Designing a minibinder for a bacterial R3H domain-containing protein

This site on a bacterial R3H domain-containing protein poses a problem of mixed chemistry. Its helices expose leucines and other nonpolar side chains, with arginines and glutamates close by, so a binder must cover an oily surface without stranding charges away from water. The starting minibinder has 92 residues. All structures and binding outcomes here come from computation, and none is measured.

Target sequence: MSEDDVTRVVDFTNQILRLAGLDLKAVADKIEDSVKVDIRGDDIALLLGHNAELLDALEYLATRLLARGSDEEQRIVFDSNNYRSRRERELQLMAEKAAEKVRVSRAPFSFDPMSPNERRIIHLALANDSAVRTESQGNGENRKVTIYPA

Starting binder: SLEELIKEFFAKIAKAKGKGLSDEQYSLLLLLAARAAEAMLFYYDYDDDFGDDFDDDFDDDDYDDDDDEEYMESAYRRGRKYLEEMERLIDQ

Backbone model:
Amino acid sequence: MSEDDVTRVVDFTNQILRLAGLDLKAVADKIEDSVKVDIRGDDIALLLGHNAELLDALEYLATRLLARGSDEEQRIVFDSNNYRSRRERELQLMAEKAAEKVRVSRAPFSFDPMSPNERRIIHLALANDSAVRTESQGNGENRKVTIYPA
Amino acid sequence: SLEELIKEFFAKIAKAKGKGLSDEQYSLLLLLAARAAEAMLFYYDYDDDFGDDFDDDFDDDDYDDDDDEEYMESAYRRGRKYLEEMERLIDQ
């Protein structure tokens, strides 16, 4: 991803935030093999509510509009208040606890529908647990993970 | 342009906020605007977006090119539904 693309993504994001009346500002920060767009300000609760659905949407919109046709391996990731790492850890713990219940009860457990990235975190968290198996079911926004006894 | 249309979705939210919406109503409108924008972007970029991102799972099933028509209509219906809901909430 060129630096011009990063500038366009940040500028677009800030325009949306301003137009919507949100007290938030996007700033780019370069990390190892990706660019982090960090969103800061007084309205973080609005951004991170509903499992950061708005944060995810802004990332999708900005990257799809401005990375159209791009083959770049370097990714632009949106984050705020370290939400991504905290959510990943939370999902890992949820998966482990749910798998334990499935092992004991021998009854399947279904999570609420969640994003593809969140579903991937659950699948990976339980990939080495031979006592359970996981399966994604449903379409689009209704797609969810179910844990089954093996 | 698609970019300007997306900006219009979010600008409507600022107008509604000026009418004294609660924080919960404002949050709902933000999410609806985002969902409408995603659905419209999906409609414009159907061949590039959903084919790659949707199969993030390891399930290997019969390939189903079932209904490019159905995928297109589903995305369009979702976008229109979100827009109608947003307008309904703004007009209250």

Each round makes replacements in the working design, the best binder so far, and is compared with it.

Round 1. What do F10L, D23T, A37N and E38M do to binding? Prediction: They impair it greatly, and the starting design stays. Originally, binder F10 rests on target I16 and A20, A37 and E38 both meet target L61, and D23 grazes target L46. The variant cannot be placed reliably. Shrinking F10 and putting polar asparagine against a leucine may both weaken nonpolar packing.

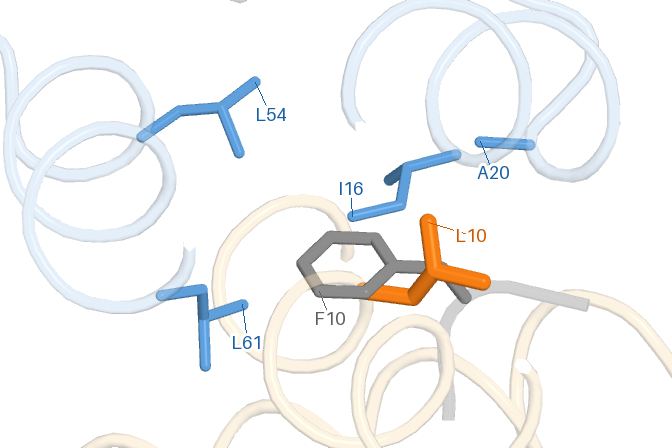
F10L is shown with the old side chain in gray, the new one in orange, and target I16, A20, L54 and L61 in blue. Dashes in these pictures mark polar contacts in a single prediction; the text counts only contacts that most of the models share.

Round 2. Are I6F and F10M positive, negative or null for affinity? Prediction: Strongly negative, most likely, so neither is kept. Binder I6 normally lies against target L61 and L65, one helical turn from binder F10. No dependable arrangement emerges for the variant, but a bulky ring at 6 and a flexible chain at 10 may fit this patch poorly.

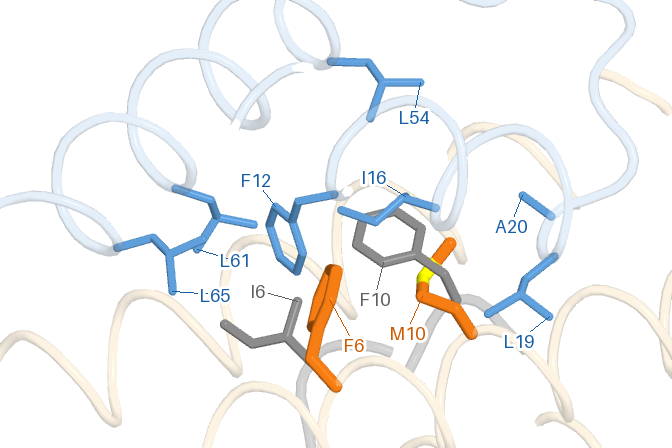
I6F and F10M appear with target F12, I16, A20, L61 and L65.

Round 3. After L41V and D49N, does the binder attach better than before? Prediction: Yes, much better, and this becomes the working design. V41 keeps leucine's contacts with target Y60, L61, R64 and L65, while N49 brushes target R64 where D49 had no steady partner. Binder L30 gains target L46, and binder D48 forms a salt bridge with target R68. The smaller valine may let the helix settle more comfortably, though neither replacement is tested alone.

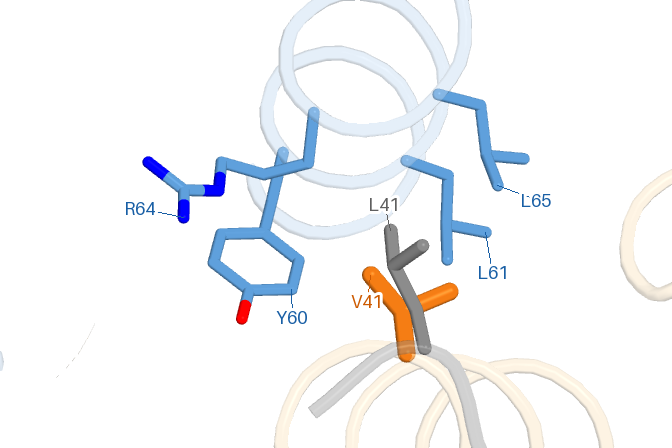
L41V is drawn beside target Y60, L61, R64 and L65.

Round 4. Do I6V and S27A damage binding? Prediction: They don't; binding is about level, and the working design stays. V6 touches target L65 as well as L61, and position 27 still only skims target L46. Binder D59 gains a hydrogen bond to the backbone of target S136, while binder A14 leaves target A20. These small changes may offset each other.

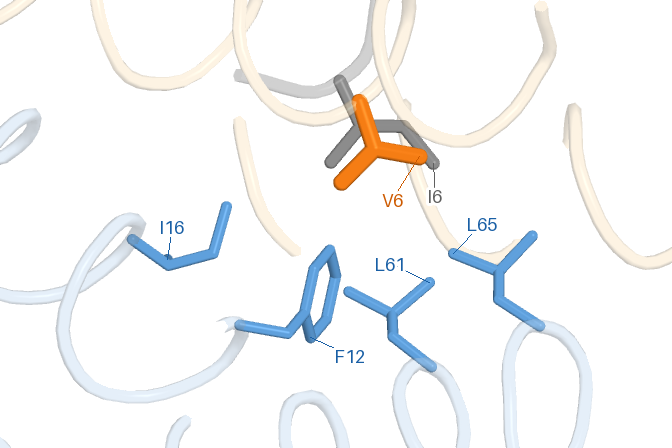
I6V is shown among target F12, I16, L61 and L65.

Round 5. What happens to binding if L2F, F58L, D62E and D67G are introduced? Prediction: It decreases sharply, and the set is dropped. F2 keeps target L65 and adds R68, while positions 58 and 67 have no steady partner before or after. In the binder's loop, E62 loses the salt bridges that D62 made with target R119 and R143. Charge is preserved, so side-chain reach or loop shape may matter.

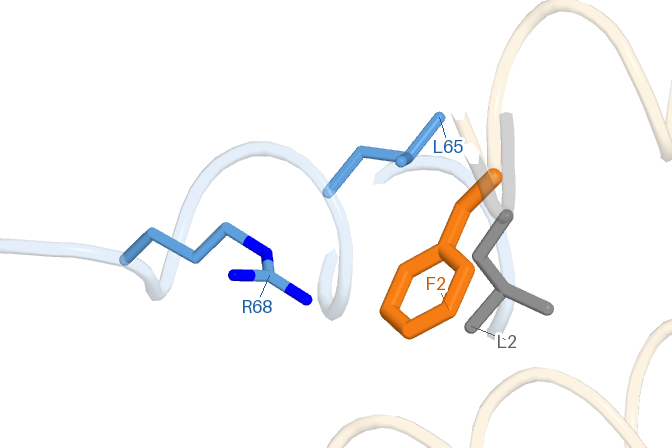
L2F appears next to target L65 and R68.

Round 6. How do F10L, I13M, D59Y and Y71F change binding? Prediction: They erode it severely and are discarded. In the working design, F10 covers target I16 and A20, I13 grazes that alanine, D59 pairs with target R119, and Y71 lies on target N139 and G140. The variant's placement is uncertain, but losing the ring at 10 or the charge at 59 could be costly.

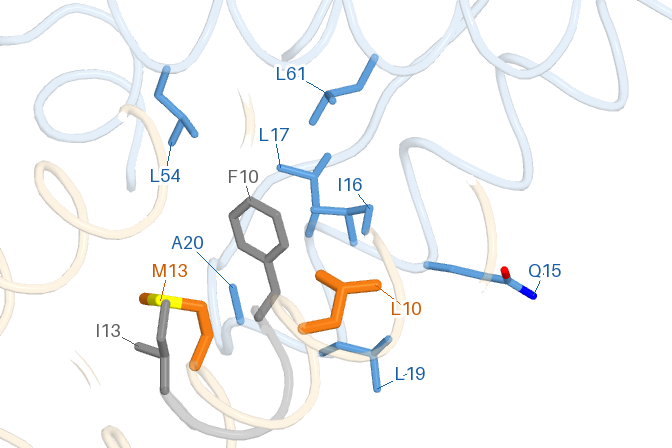
F10L and I13M are overlaid on the earlier design's pose, near target I16, L19, A20 and L61.

Round 7. What do I6A, L31A, D62E and R78A do to binding? Prediction: They impair it greatly, and none is kept. Position 6 trades target L61 for F12, and position 31 keeps target H50 but loses E53. Salt bridges disappear between position 62 and target R119 and R143, and between position 78 and target E141. The combined loss of packing and charge pairing probably explains the decline.

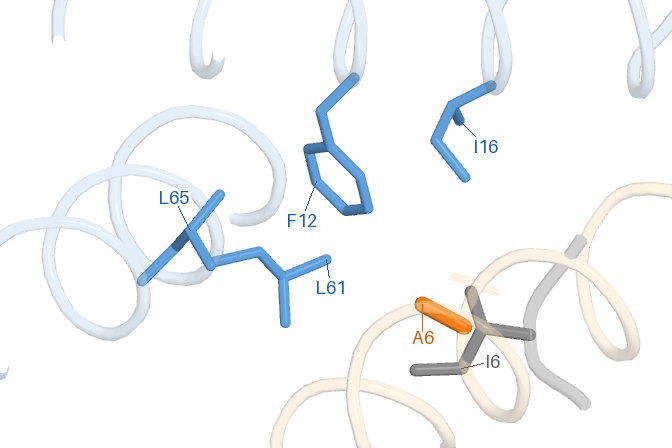
I6A is drawn with target F12, I16, L61 and L65.

Round 8. Are L30M and Y71S positive, negative or null for affinity? Prediction: Null, most likely, so the working design stands. Methionine covers target L22 and L46 as leucine did, while S71 gives up target N139 and G140. The binder shifts, gaining some contacts and losing others. This suggests that position 30 accepts another nonpolar chain and that the ring at 71 is dispensable.

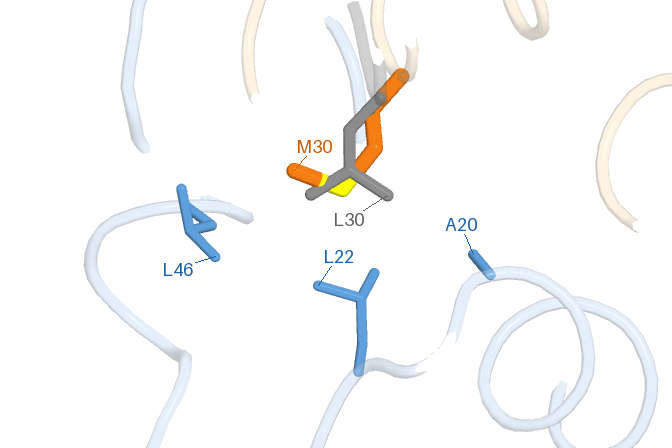
L30M is shown against target A20, L22 and L46.

Round 9. After A11E, V41D, F42A and D57T, does the binder attach better? Prediction: No, far less well, and the set is rejected. E11 still meets target L19, while positions 42 and 57 lose faint contacts. In a shifted pose, D41 hydrogen-bonds to target Y60 and pairs with R64 and R68, but abandons valine's contacts with target L61 and L65. New salt bridges may not repay the cost of putting a charge beside those leucines.

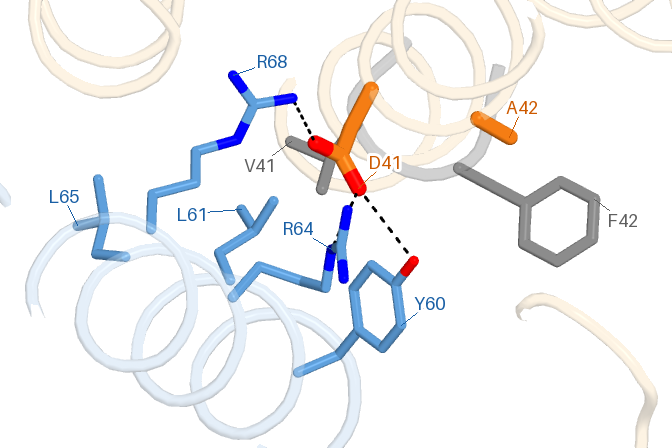
V41D and F42A appear with target Y60, L61, R64, L65 and R68.

Round 10. Do A14F, D53Q, D59I and D62N damage binding? Prediction: They do; binding suffers, and they are left out. F14 extends alanine's contact with target A20 to G21. However, the three neutral loop residues lose the aspartates' salt bridges to target R64, R119 and R143, which plausibly outweighs the added packing.

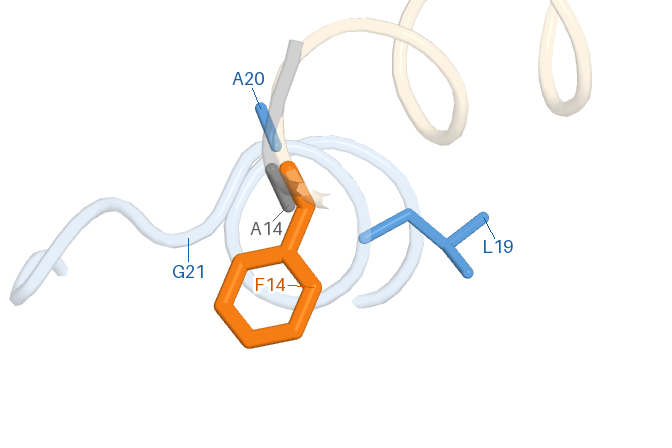
A14F is drawn beside target L19, A20 and G21.

Round 11. What happens to binding with L2W, E38A, Y71Q and R78Y? Prediction: It decreases steeply, so the working design is unchanged. W2 spreads from target L65 onto F12, R64 and R68, and the binder shifts. A38 loses close packing on target A57 and Y60, Q71 only skims target G140, and Y78 cannot keep the salt bridge to target E141. A larger contact at one end apparently fails to make up for loosening elsewhere.

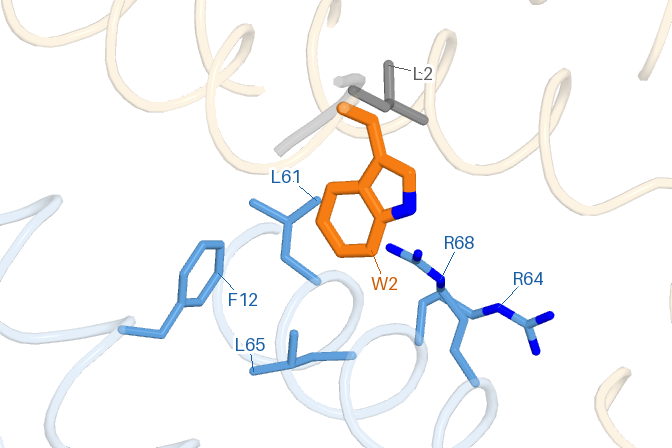
L2W is shown with target F12, L61, R64, L65 and R68.

Round 12. Briefly, how do L31I, D45A, Y71F and R78L change binding? Prediction: They erode it and are not retained. I31 preserves the contacts with target H50 and E53. A45 loses salt bridges to target R64 and R68, L78 loses the one to target E141, and F71 leaves target N139 and G140. Since round 8 tolerates losing the contacts at 71, the missing charges are likelier causes.

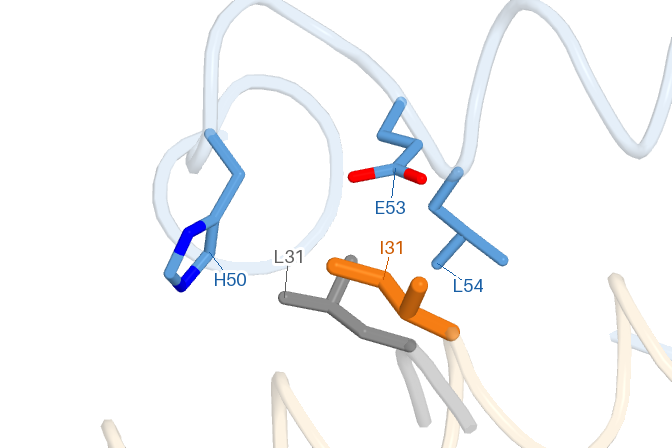
L31I appears beside target H50, E53 and L54.

Round 13. What do L2F and F58T do to binding? Prediction: They impair it greatly, and both are dropped. F2 makes only glancing contact with target L65, where leucine sat snugly. Binder V41 also loses that leucine, and binder D62 stops packing against target R143. Position 58 has no steady partner either way, so the contacts hardly explain so large a fall. Round 5 also changes both positions, leaving their effects entangled.

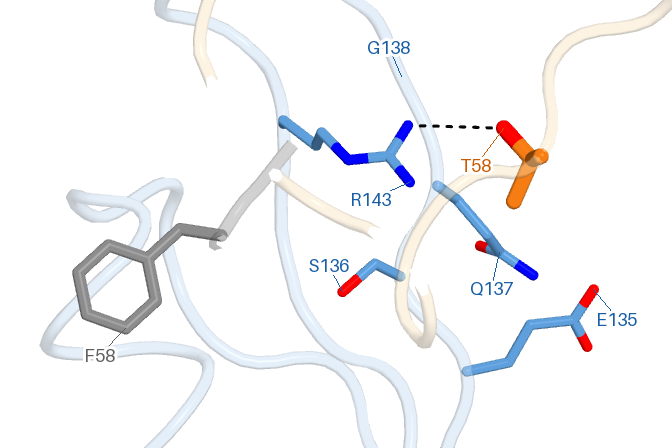
F58T is shown with the old binder laid onto the new pose, near target E135, S136, Q137, G138 and R143.

Round 14. Are F10W and A14L positive, negative or null for affinity? Prediction: Strongly negative, most likely, and neither carries forward. Binder F10 and A14 both rest on target A20, and enlarging them together leaves no trustworthy pose. Crowding is possible, but variants with smaller residues at 10 also fare badly, suggesting a need for phenylalanine's particular shape.

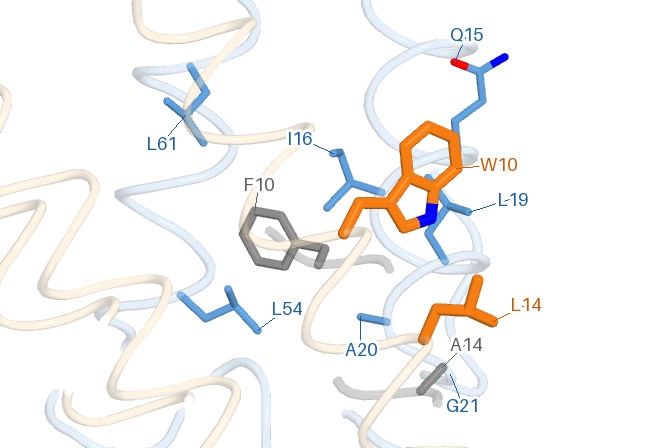
F10W and A14L are overlaid on the earlier design's pose, with target I16, L19, A20 and G21.

Round 15. After E3I, I6V, E38K and A39Y, does the binder attach better? Prediction: Yes, it attaches better, and all four enter the working design. I3 keeps target F12 and adds L65, a nonpolar setting that should suit isoleucine better than glutamate. V6 retains target L61, and K38 adds that leucine to its contacts with target A57 and Y60, presumably through its long hydrocarbon stem. Y39 packs against and hydrogen-bonds to target E141, where alanine had no steady partner. No single replacement can take the credit.

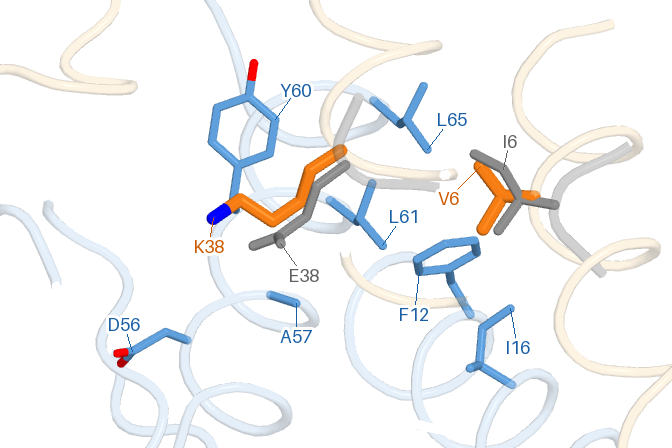
E38K and I6V are drawn with target F12, D56, A57, Y60, L61 and L65.

The best design overall comes from round 15. It carries E3I, I6V, E38K, A39Y, L41V and D49N, and is predicted to bind far better than the start, with a confidently modelled interface.

Final binder: SLIELVKEFFAKIAKAKGKGLSDEQYSLLLLLAARAAKYMVFYYDYDDNFGDDFDDDFDDDDYDDDDDEEYMESAYRRGRKYLEEMERLIDQ

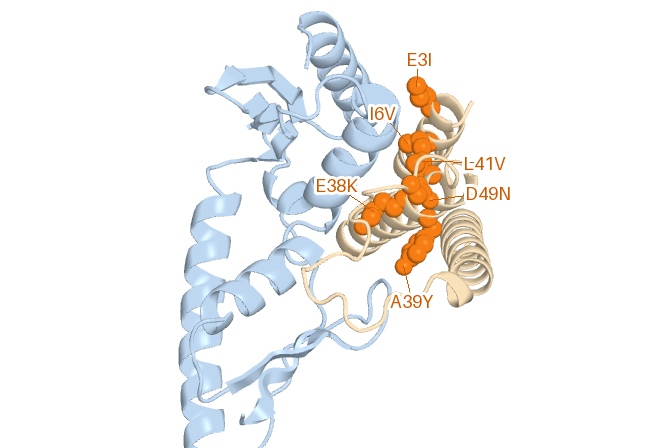
The final complex shows the target in pale blue and the binder in pale orange, with side chains that differ from the start as orange spheres.

What does this target want from a binder? The predictions favor closely fitted nonpolar side chains on its helices: binder L2, I3, V6, A37 and V41 around target L61 and L65, F10 on target I16 and A20, and leucine or methionine at 30 on target L22 and L46. Around this core, binder K7 and Y26 supply hydrogen bonds, and R35 pairs with target E53. The predictions also favor loop aspartates facing target R64, R119 and R143, with binder Y39 and R78 engaging target E141. Although every replacement is judged in combination, the results argue against replacing F10, putting aromatic bulk at 2 or a charge at 41, and stripping the charges from R78 or the loop's arginine-binding aspartates.